# Nanobody variants against an Hpt domain-containing protein from Pontibacter

Target sequence: MHTDKEREEQDNTSAAQVQLKNVCDFAYIDRMSSGNKDFKKEIIKLYLQQVPEELLKLQTAIITGDKAGIKGIAHKLKSSVSLLGAESVATRLKALELLSASETVRTEDFLQIFKELEELNDRAIEEELLPLLYND

Starting nanobody, numbered sequentially along the chain: QVQLVESGGGLVQAGGSLRLSCVVSGSNIYSYDVGWYRQAPGKQRELVAAIDILDNLEYVDSVKGRFTISKDNAKKTVYLQMNSLKPEDTADYFCNLWRRGRPDINVWGQGTQVTVSS

Structure prediction before any mutation:
């Protein structure tokens, strides 16, 4: 009786479990570092120091309707996230940049994309970037 | 819901020591900047000590060499070791978690009173 529940739970886990794809892809950094772990950590530290503030500026530009600001900040941030291979974040930054040229896009459309970007970035920081700094 | 509970305050003689603890529930602490603030009667709340997410430390000048901030990510606890206490350290001490670039993420505890008698 107790064994049947444990096996049923395992089977349901393998069938129903959704695996979250990593946000970052470190293949580029790993190639550029030539095996230097300190280089990779320095890139991650720079990202953690700079990107949160730039995202706040981007959010402010969206809220205030500053389309030139949205374009410029999103363009700048794409370079930073591409270095980490964070294509899902880069895609959303590109979408914001392109939409900034549209006359019919509402602030709420920008904010929806920004929310998705913010969630991805938060997950990358908590689950991928910080653990690399503290666990090795 | 992230909650912070401070403990370890009390009455202590000048020159004495106290260790404050801040237990965090509802989240990790490693992804936050963490710190201790204090507020004496009639004064503004001031930062005492902080640890950022890169483990850089900051102290107000009046406590350097006497106070030590630390954290235990596994126990979700932030500490303030307070040595060589002075009457001017008398205040309500508050734990704070915040996140750089996220002003909407700023969580306070209710505080713990420290009273240093001369």
């Amino acid at each position: 009786m107790h064994t049947d529940k444990e096996r049923e739970e395992q089977d349901n886990t393998s069938a129903a479990q959704v695996q979250l794809k990593n946000v970052c892809d470190f293949a580029y950094i790993d190639r550029m570092s030539s095996g230097n772990k300190d280089f990779k950590k320095e890139i991650i530290k720079l990202y953690l120091q700079q990107v949160p503030e730039e995202l706040l500026k981007l959010q402010t530009a969206i809220i205030t309707g500053d389309k030139a600001g949205i374009k410029g900040i999103a363009h700048k941030l794409k370079s930073s996230v591409s270095l980490l291979g964070a294509e899902s974040v880069a895609t959303r930054l590109k979408a914001l940049e392109l939409l900034s040229a549209s006359e019919t896009v509402r602030t709420e459309d920008f904010l929806q994309i920004f929310k998705e970007l913010e969630e991805l970035n938060d997950r990358a920081i908590e689950e991928e970037l910080l653990p690399l700094l503290y666990n090795d | 819901q992230v909650q912070l509970v401070e403990s370890g305050g009390g009455l202590v003689q000048a020159g004495g020591s106290l260790r404050l603890s801040c237990v965090v529930s509802g989240s990790n602490i490693y992804s936050y900047d963490v710190g201790w603030y204090r507020q004496a009667p009639g004064k503004q709340r001031e930062l005492v000590a902080a640890i950022d997410i890169l483990d850089n430390l900051e102290y107000v000048d009046s406590v350097k060499g006497r106070f030590t901030i630390s954290k235990d990510n596994a126990k979700k606890t932030v500490y303030l070791q307070m040595n060589s206490l002075k009457p001017e350290d008398t205040a309500d001490y508050f734990c704070n978690l915040w996140r750089r670039g996220r002003p909407d993420i700023n969580v306070w505890g209710q505080g713990t009173q420290v009273t240093v008698s001369s």

All structures and binding outcomes described here were computed, and none was measured.

## CDR2 and the flanking loops

The first variant combined p.Asp55Ala in CDR2 with p.Arg100Pro in CDR3, and ranked worse than the starting design, which remained the incumbent. Asp55 had grazed target Tyr134, and Arg100 had rested against target Glu53. The new complex could not be modelled reliably. Proline may have constrained the loop, but neither edit was tested alone.

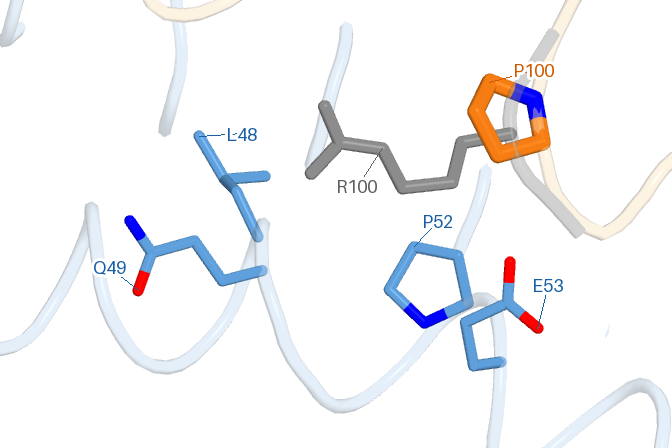
The p.Arg100Pro edit near target Gln49, Pro52 and Glu53, with the old side chain gray, the new one orange and target residues blue. These views use one predicted model apiece and draw its polar contacts as dashes; the description keeps to bonds found in a majority of the models.

Combining p.Ser31Asp in CDR1 with p.Ile53Val, p.Leu54Arg and p.Asp55Phe in CDR2 gave a large predicted loss. Ser31 had brushed target Glu126, Ile53 had met target Leu130, and Leu54 had lain against target Gln49. No dependable pose emerged, though placing an aspartate near a glutamate could have been one liability.

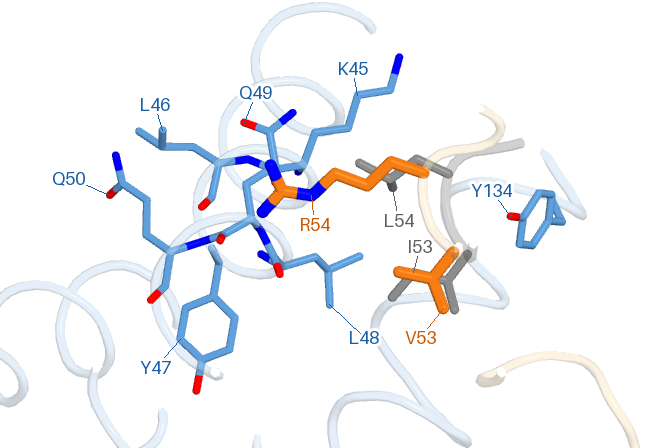
The p.Leu54Arg and p.Ile53Val edits, overlaid on the earlier pose, near target Lys45, Gln49 and Tyr134.

With p.Ile53Pro alone, predicted affinity was lower. Ile53 had touched target Leu130 and made a backbone hydrogen bond to target Tyr134. Proline lacks an amide hydrogen and restricts the backbone, which may explain why the binding arrangement became uncertain.

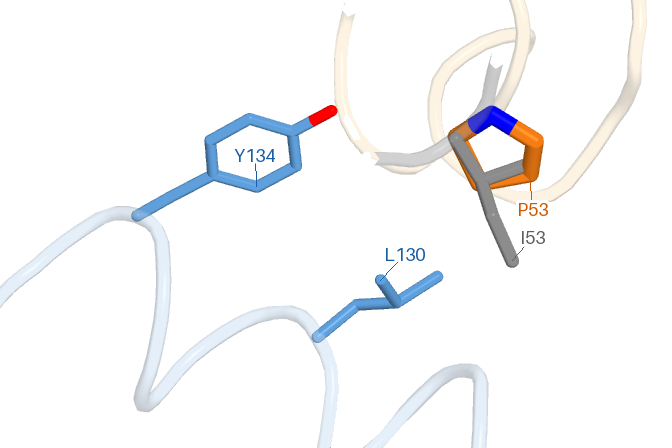
The p.Ile53Pro edit beside target Leu130 and Tyr134.

The variant carrying p.Asn28Lys, p.Tyr30His and p.Ser31Gly in CDR1, together with p.Ile53Val, ranked far worse. Tyr30 had lain against target Glu126 and Leu130 and hydrogen-bonded to the Glu126 backbone, while Asn28 and Ser31 made only glancing contact. The smaller histidine may have fitted poorly, but without a credible pose the edits could not be disentangled.

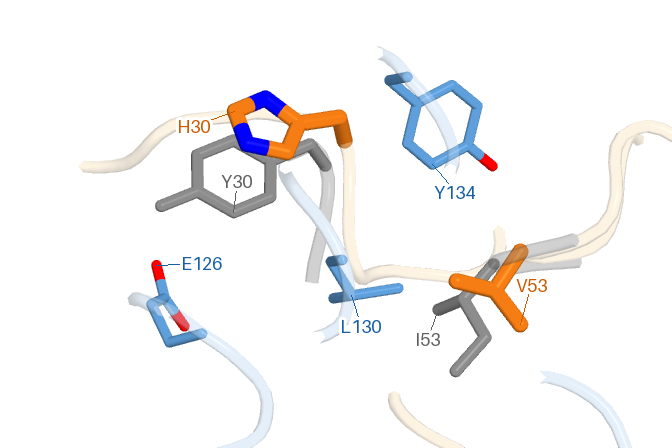
The p.Ile53Val and p.Tyr30His edits near target Glu126, Leu130 and Tyr134.

Pairing p.Ser27Thr in CDR1 with p.Ile53Val produced a better predicted binder, which became the incumbent. Neither residue at position 27 touched the target consistently, and Val53 kept both the contact with target Leu130 and the backbone bond to Tyr134. The contacts did not explain the gain, but they showed that a smaller branched hydrophobe was tolerated at position 53.

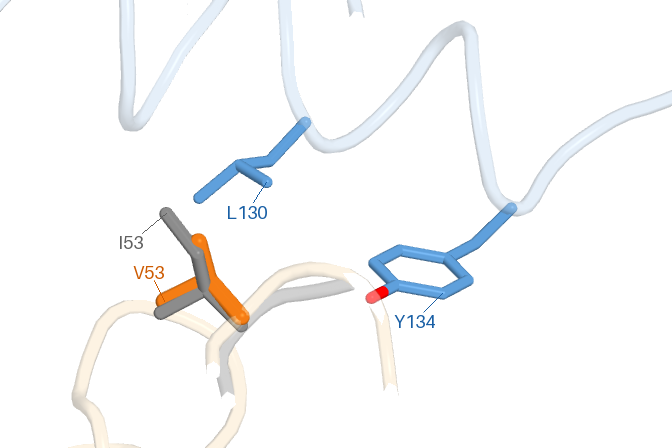
The p.Ile53Val edit beside target Leu130 and Tyr134.

## Loop contacts along the target helices

Predicted affinity was much lower with p.Asp55Gly and the CDR3 edit p.Gly101Tyr. Gly101 had just reached target Pro52 and Leu56, and Asp55 had skimmed target Tyr134. The complex was not confidently resolved, possibly because an aromatic ring was too bulky for the glycine's place.

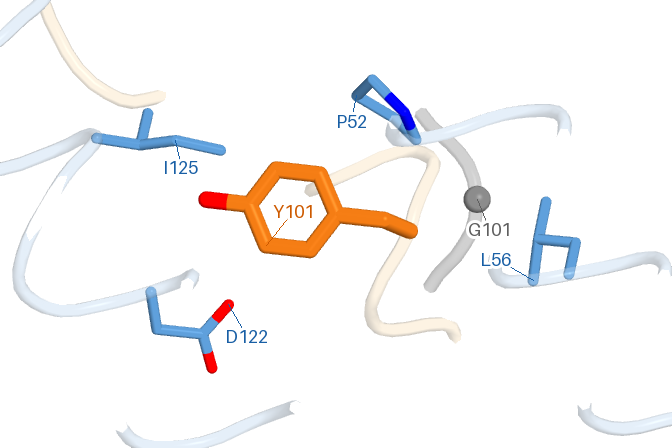
The p.Gly101Tyr edit near target Pro52, Leu56, Asp122 and Ile125.

A variant with p.Tyr30Pro, p.Leu54Phe, p.Asp55Glu and p.Arg100Asn also ranked far worse. In the incumbent, Tyr30 bonded to the target's Glu126 backbone, Leu54 lay against target Lys45 and Gln49, and Arg100 against target Pro52 and Glu53. With all three loops altered and no trustworthy pose, the cause remained open.

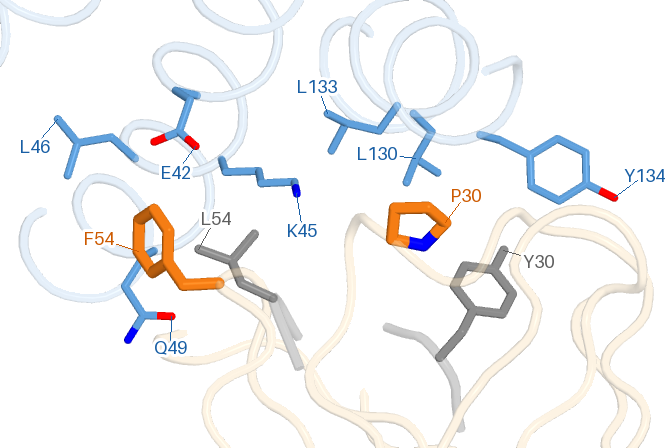
The p.Leu54Phe and p.Tyr30Pro edits near target Lys45, Gln49, Leu130 and Tyr134.

By itself, p.Tyr30Asn caused a large predicted loss and left the binder's placement uncertain. Asparagine can form hydrogen bonds, but it is short and has no ring. It probably could neither cover target Leu130 nor reach the Glu126 backbone as tyrosine had.

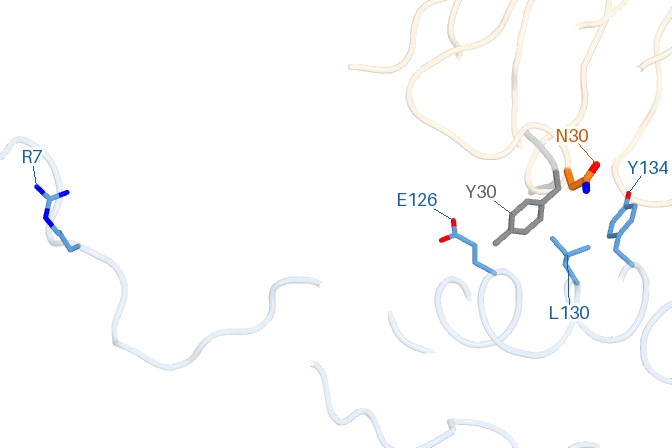
The p.Tyr30Asn edit near target Glu126, Leu130 and Tyr134.

The single edit p.Asp55Asn ranked better and was carried forward. This CDR2 residue made only slight contact with target Tyr134 before and after, so no new interaction accounted for the result. Removing a negative charge while keeping the side chain's size and polarity may have suited this edge of the interface.

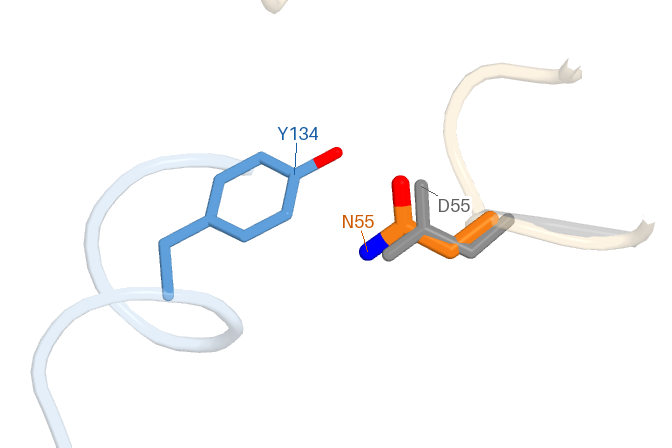
The p.Asp55Asn edit beside target Tyr134.

Together, p.Tyr30Arg and the CDR3 edit p.Arg102Ser made a much poorer predicted binder. Besides replacing the ring against target Leu130, the variant removed the arginine that had formed salt bridges with target Glu118 and Asp122. Serine cannot supply that charge or reach. Either change could have explained the lack of a reliable pose.

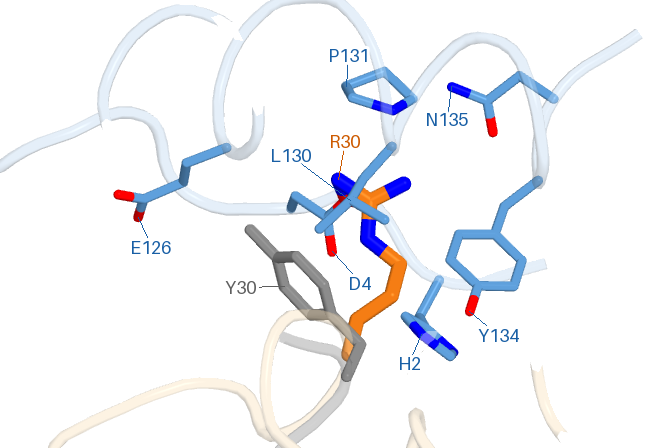
The p.Tyr30Arg edit near target Glu126, Leu130 and Tyr134.

## The Leu133 surface and the CDR3 loop

A predicted gain followed p.Val53Ile and p.Leu54Phe in CDR2 with p.Trp98Arg and p.Ile105Leu in CDR3, and all four entered the incumbent. Phe54 kept the leucine's contacts with target Lys45, Leu48 and Gln49 and extended to Leu133. The restored Ile53 made the same contacts as valine, while positions 98 and 105 had no persistent contact before or after. Elsewhere, Tyr30 gained a backbone hydrogen bond to target Tyr134, and Asn28 lost a hydrogen bond to target Glu126. The ring's wider hydrophobic coverage was a plausible contributor, although it was not isolated and had also appeared in an earlier, poorer combination.

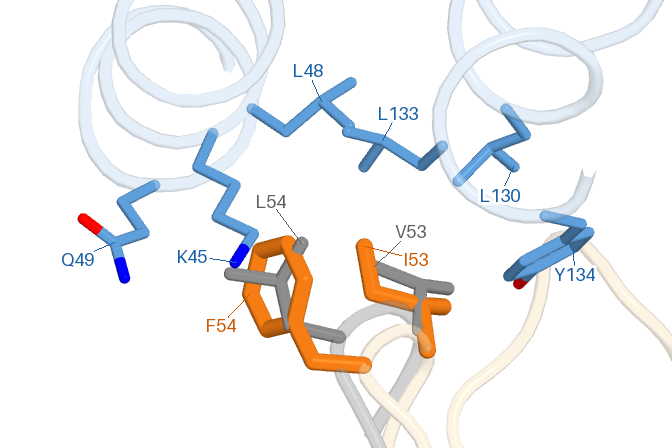
The p.Leu54Phe and p.Val53Ile edits near target Lys45, Leu48, Gln49, Leu130 and Leu133.

With only p.Gly101Ala, the design ranked far worse. Gly101 had lightly touched target Pro52, Glu53 and Leu56, yet an added methyl group left no convincing pose. The loop may have needed the close approach or the backbone angles that glycine allows, consistent with the earlier tyrosine variant.

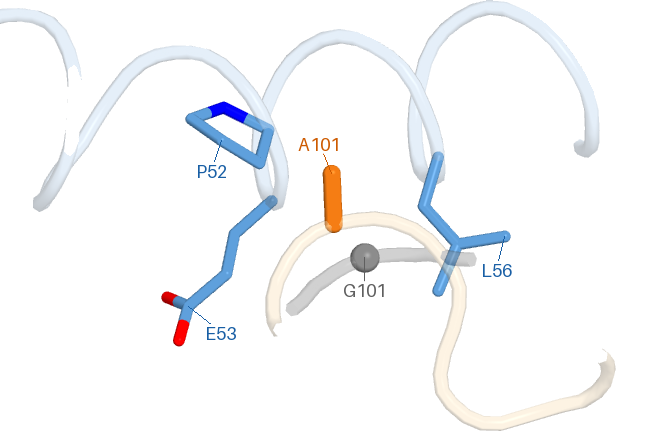
The p.Gly101Ala edit, overlaid on the earlier pose, near target Pro52, Glu53 and Leu56.

The combination of p.Tyr30Phe, p.Ser31Ala, p.Ile53Val and p.Gly101Asp had much lower predicted affinity, and its geometry was uncertain. Phenylalanine lacked the hydroxyl for bonding to the target's Glu126 backbone, and aspartate put an acid near target Glu53. Since even alanine had been costly at position 101, this variant said little about the hydroxyl's own worth.

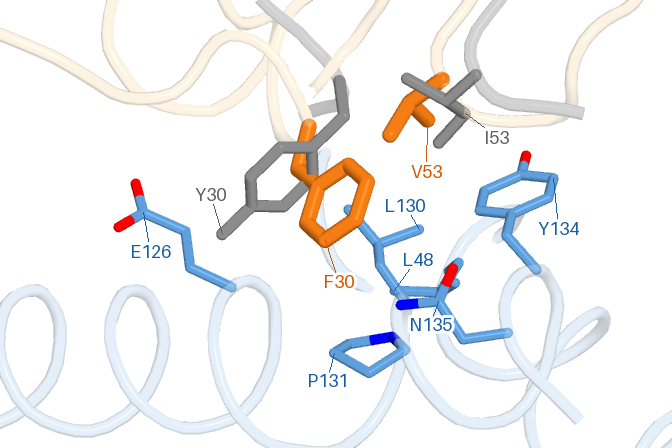
The p.Tyr30Phe and p.Ile53Val edits near target Glu126, Leu130 and Tyr134.

## CDR1 and CDR3 at the acidic patch

The variant bearing p.Tyr30Leu, p.Ser31Arg, p.Phe54Thr and the CDR3 edit p.Arg99Trp was a poorer predicted binder. Leu30 retained only the contact with target Tyr134, and Thr54 gained a hydrogen bond to target Gln49 but lost Leu133. Trp99 merely grazed target Asp122 and Glu126, with which Arg99 had formed salt bridges. Arg31 took over those bridges and also lay against target Ile125. In addition, Arg98 paired with target Glu53, while Arg100 bonded to the target's Gln49 backbone and settled against Pro52. These new interactions apparently did not offset what the replaced side chains had provided.

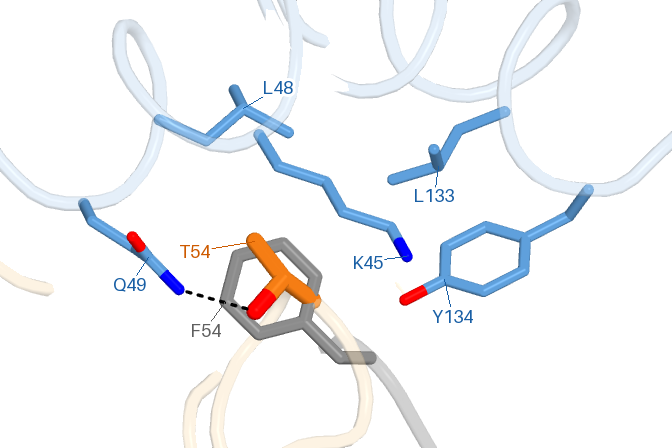
The p.Phe54Thr edit near target Lys45, Leu48, Gln49 and Leu133.

Alone, p.Arg102Tyr brought a large predicted loss. Arg102 had lain along target Glu118 and paired with both Glu118 and Asp122. Tyrosine offered bulk without positive charge, and the model no longer placed the binder confidently. As with the serine variant, this suggested that these acids favored a long cationic partner.

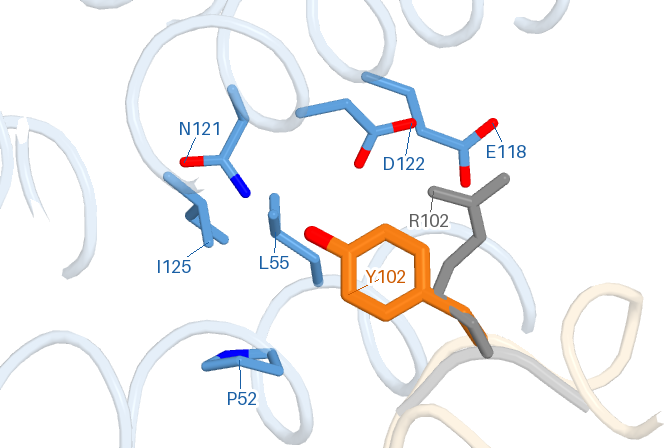
The p.Arg102Tyr edit, overlaid on the earlier pose, near target Glu118, Asp122 and Ile125.

A variant joining p.Tyr30Arg, p.Phe54Leu, p.Arg99Ile and p.Arg100Lys ranked far worse. It removed the rings that had met target Leu130 and Leu133, along with the charge by which Arg99 engaged target Asp122 and Glu126. Arg100 had only brushed target Gln49 and Pro52. No reliable pose was available to apportion the loss.

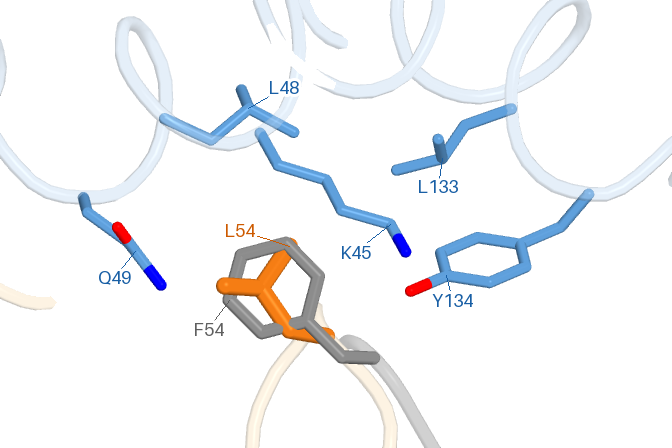
The p.Phe54Leu edit near target Lys45, Leu48, Gln49 and Leu133.

## The interface as a whole

The best design carried p.Ser27Thr, p.Leu54Phe, p.Asp55Asn, p.Trp98Arg and p.Ile105Leu, with position 53 back at isoleucine. It ranked far better than the start, and its interface was predicted with confidence.

Final sequence: QVQLVESGGGLVQAGGSLRLSCVVSGTNIYSYDVGWYRQAPGKQRELVAAIDIFNNLEYVDSVKGRFTISKDNAKKTVYLQMNSLKPEDTADYFCNLRRRGRPDLNVWGQGTQVTVSS

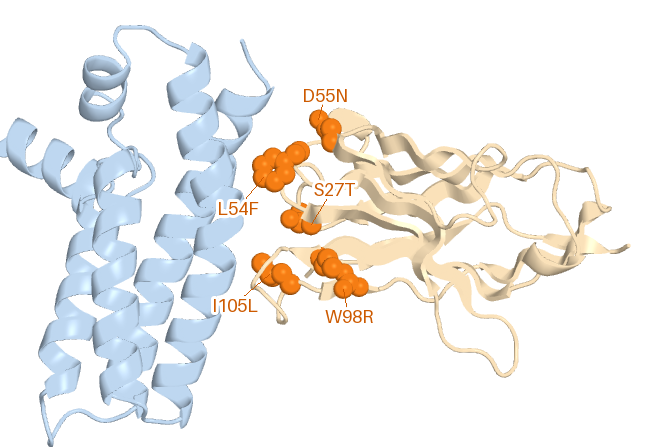
The final complex, with the target pale blue, the binder pale orange and side chains that differ from the start as orange spheres.

The predictions favored a binder that covered the target's hydrophobic helical surface and supplied positive charge to its acidic patch. On the hydrophobic side, this meant tyrosine at binder position 30 against target Glu126, Leu130 and Tyr134, and isoleucine or valine at 53, with its backbone bonded to target Tyr134. Phenylalanine at 54, reaching target Leu48 and Leu133, belonged to the best combination, and asparagine was preferred to aspartate at 55.

In CDR3, the models favored arginine at 102 for target Glu118 and Asp122 and, on less direct evidence, at 99 for target Asp122 and Glu126. They also favored glycine at 101, while Pro103 lay against target Leu56 and was never varied. The clearest things to avoid, judged from single edits, were a short polar residue at 30, proline at 53, even a small side chain at 101, and an uncharged replacement at 102.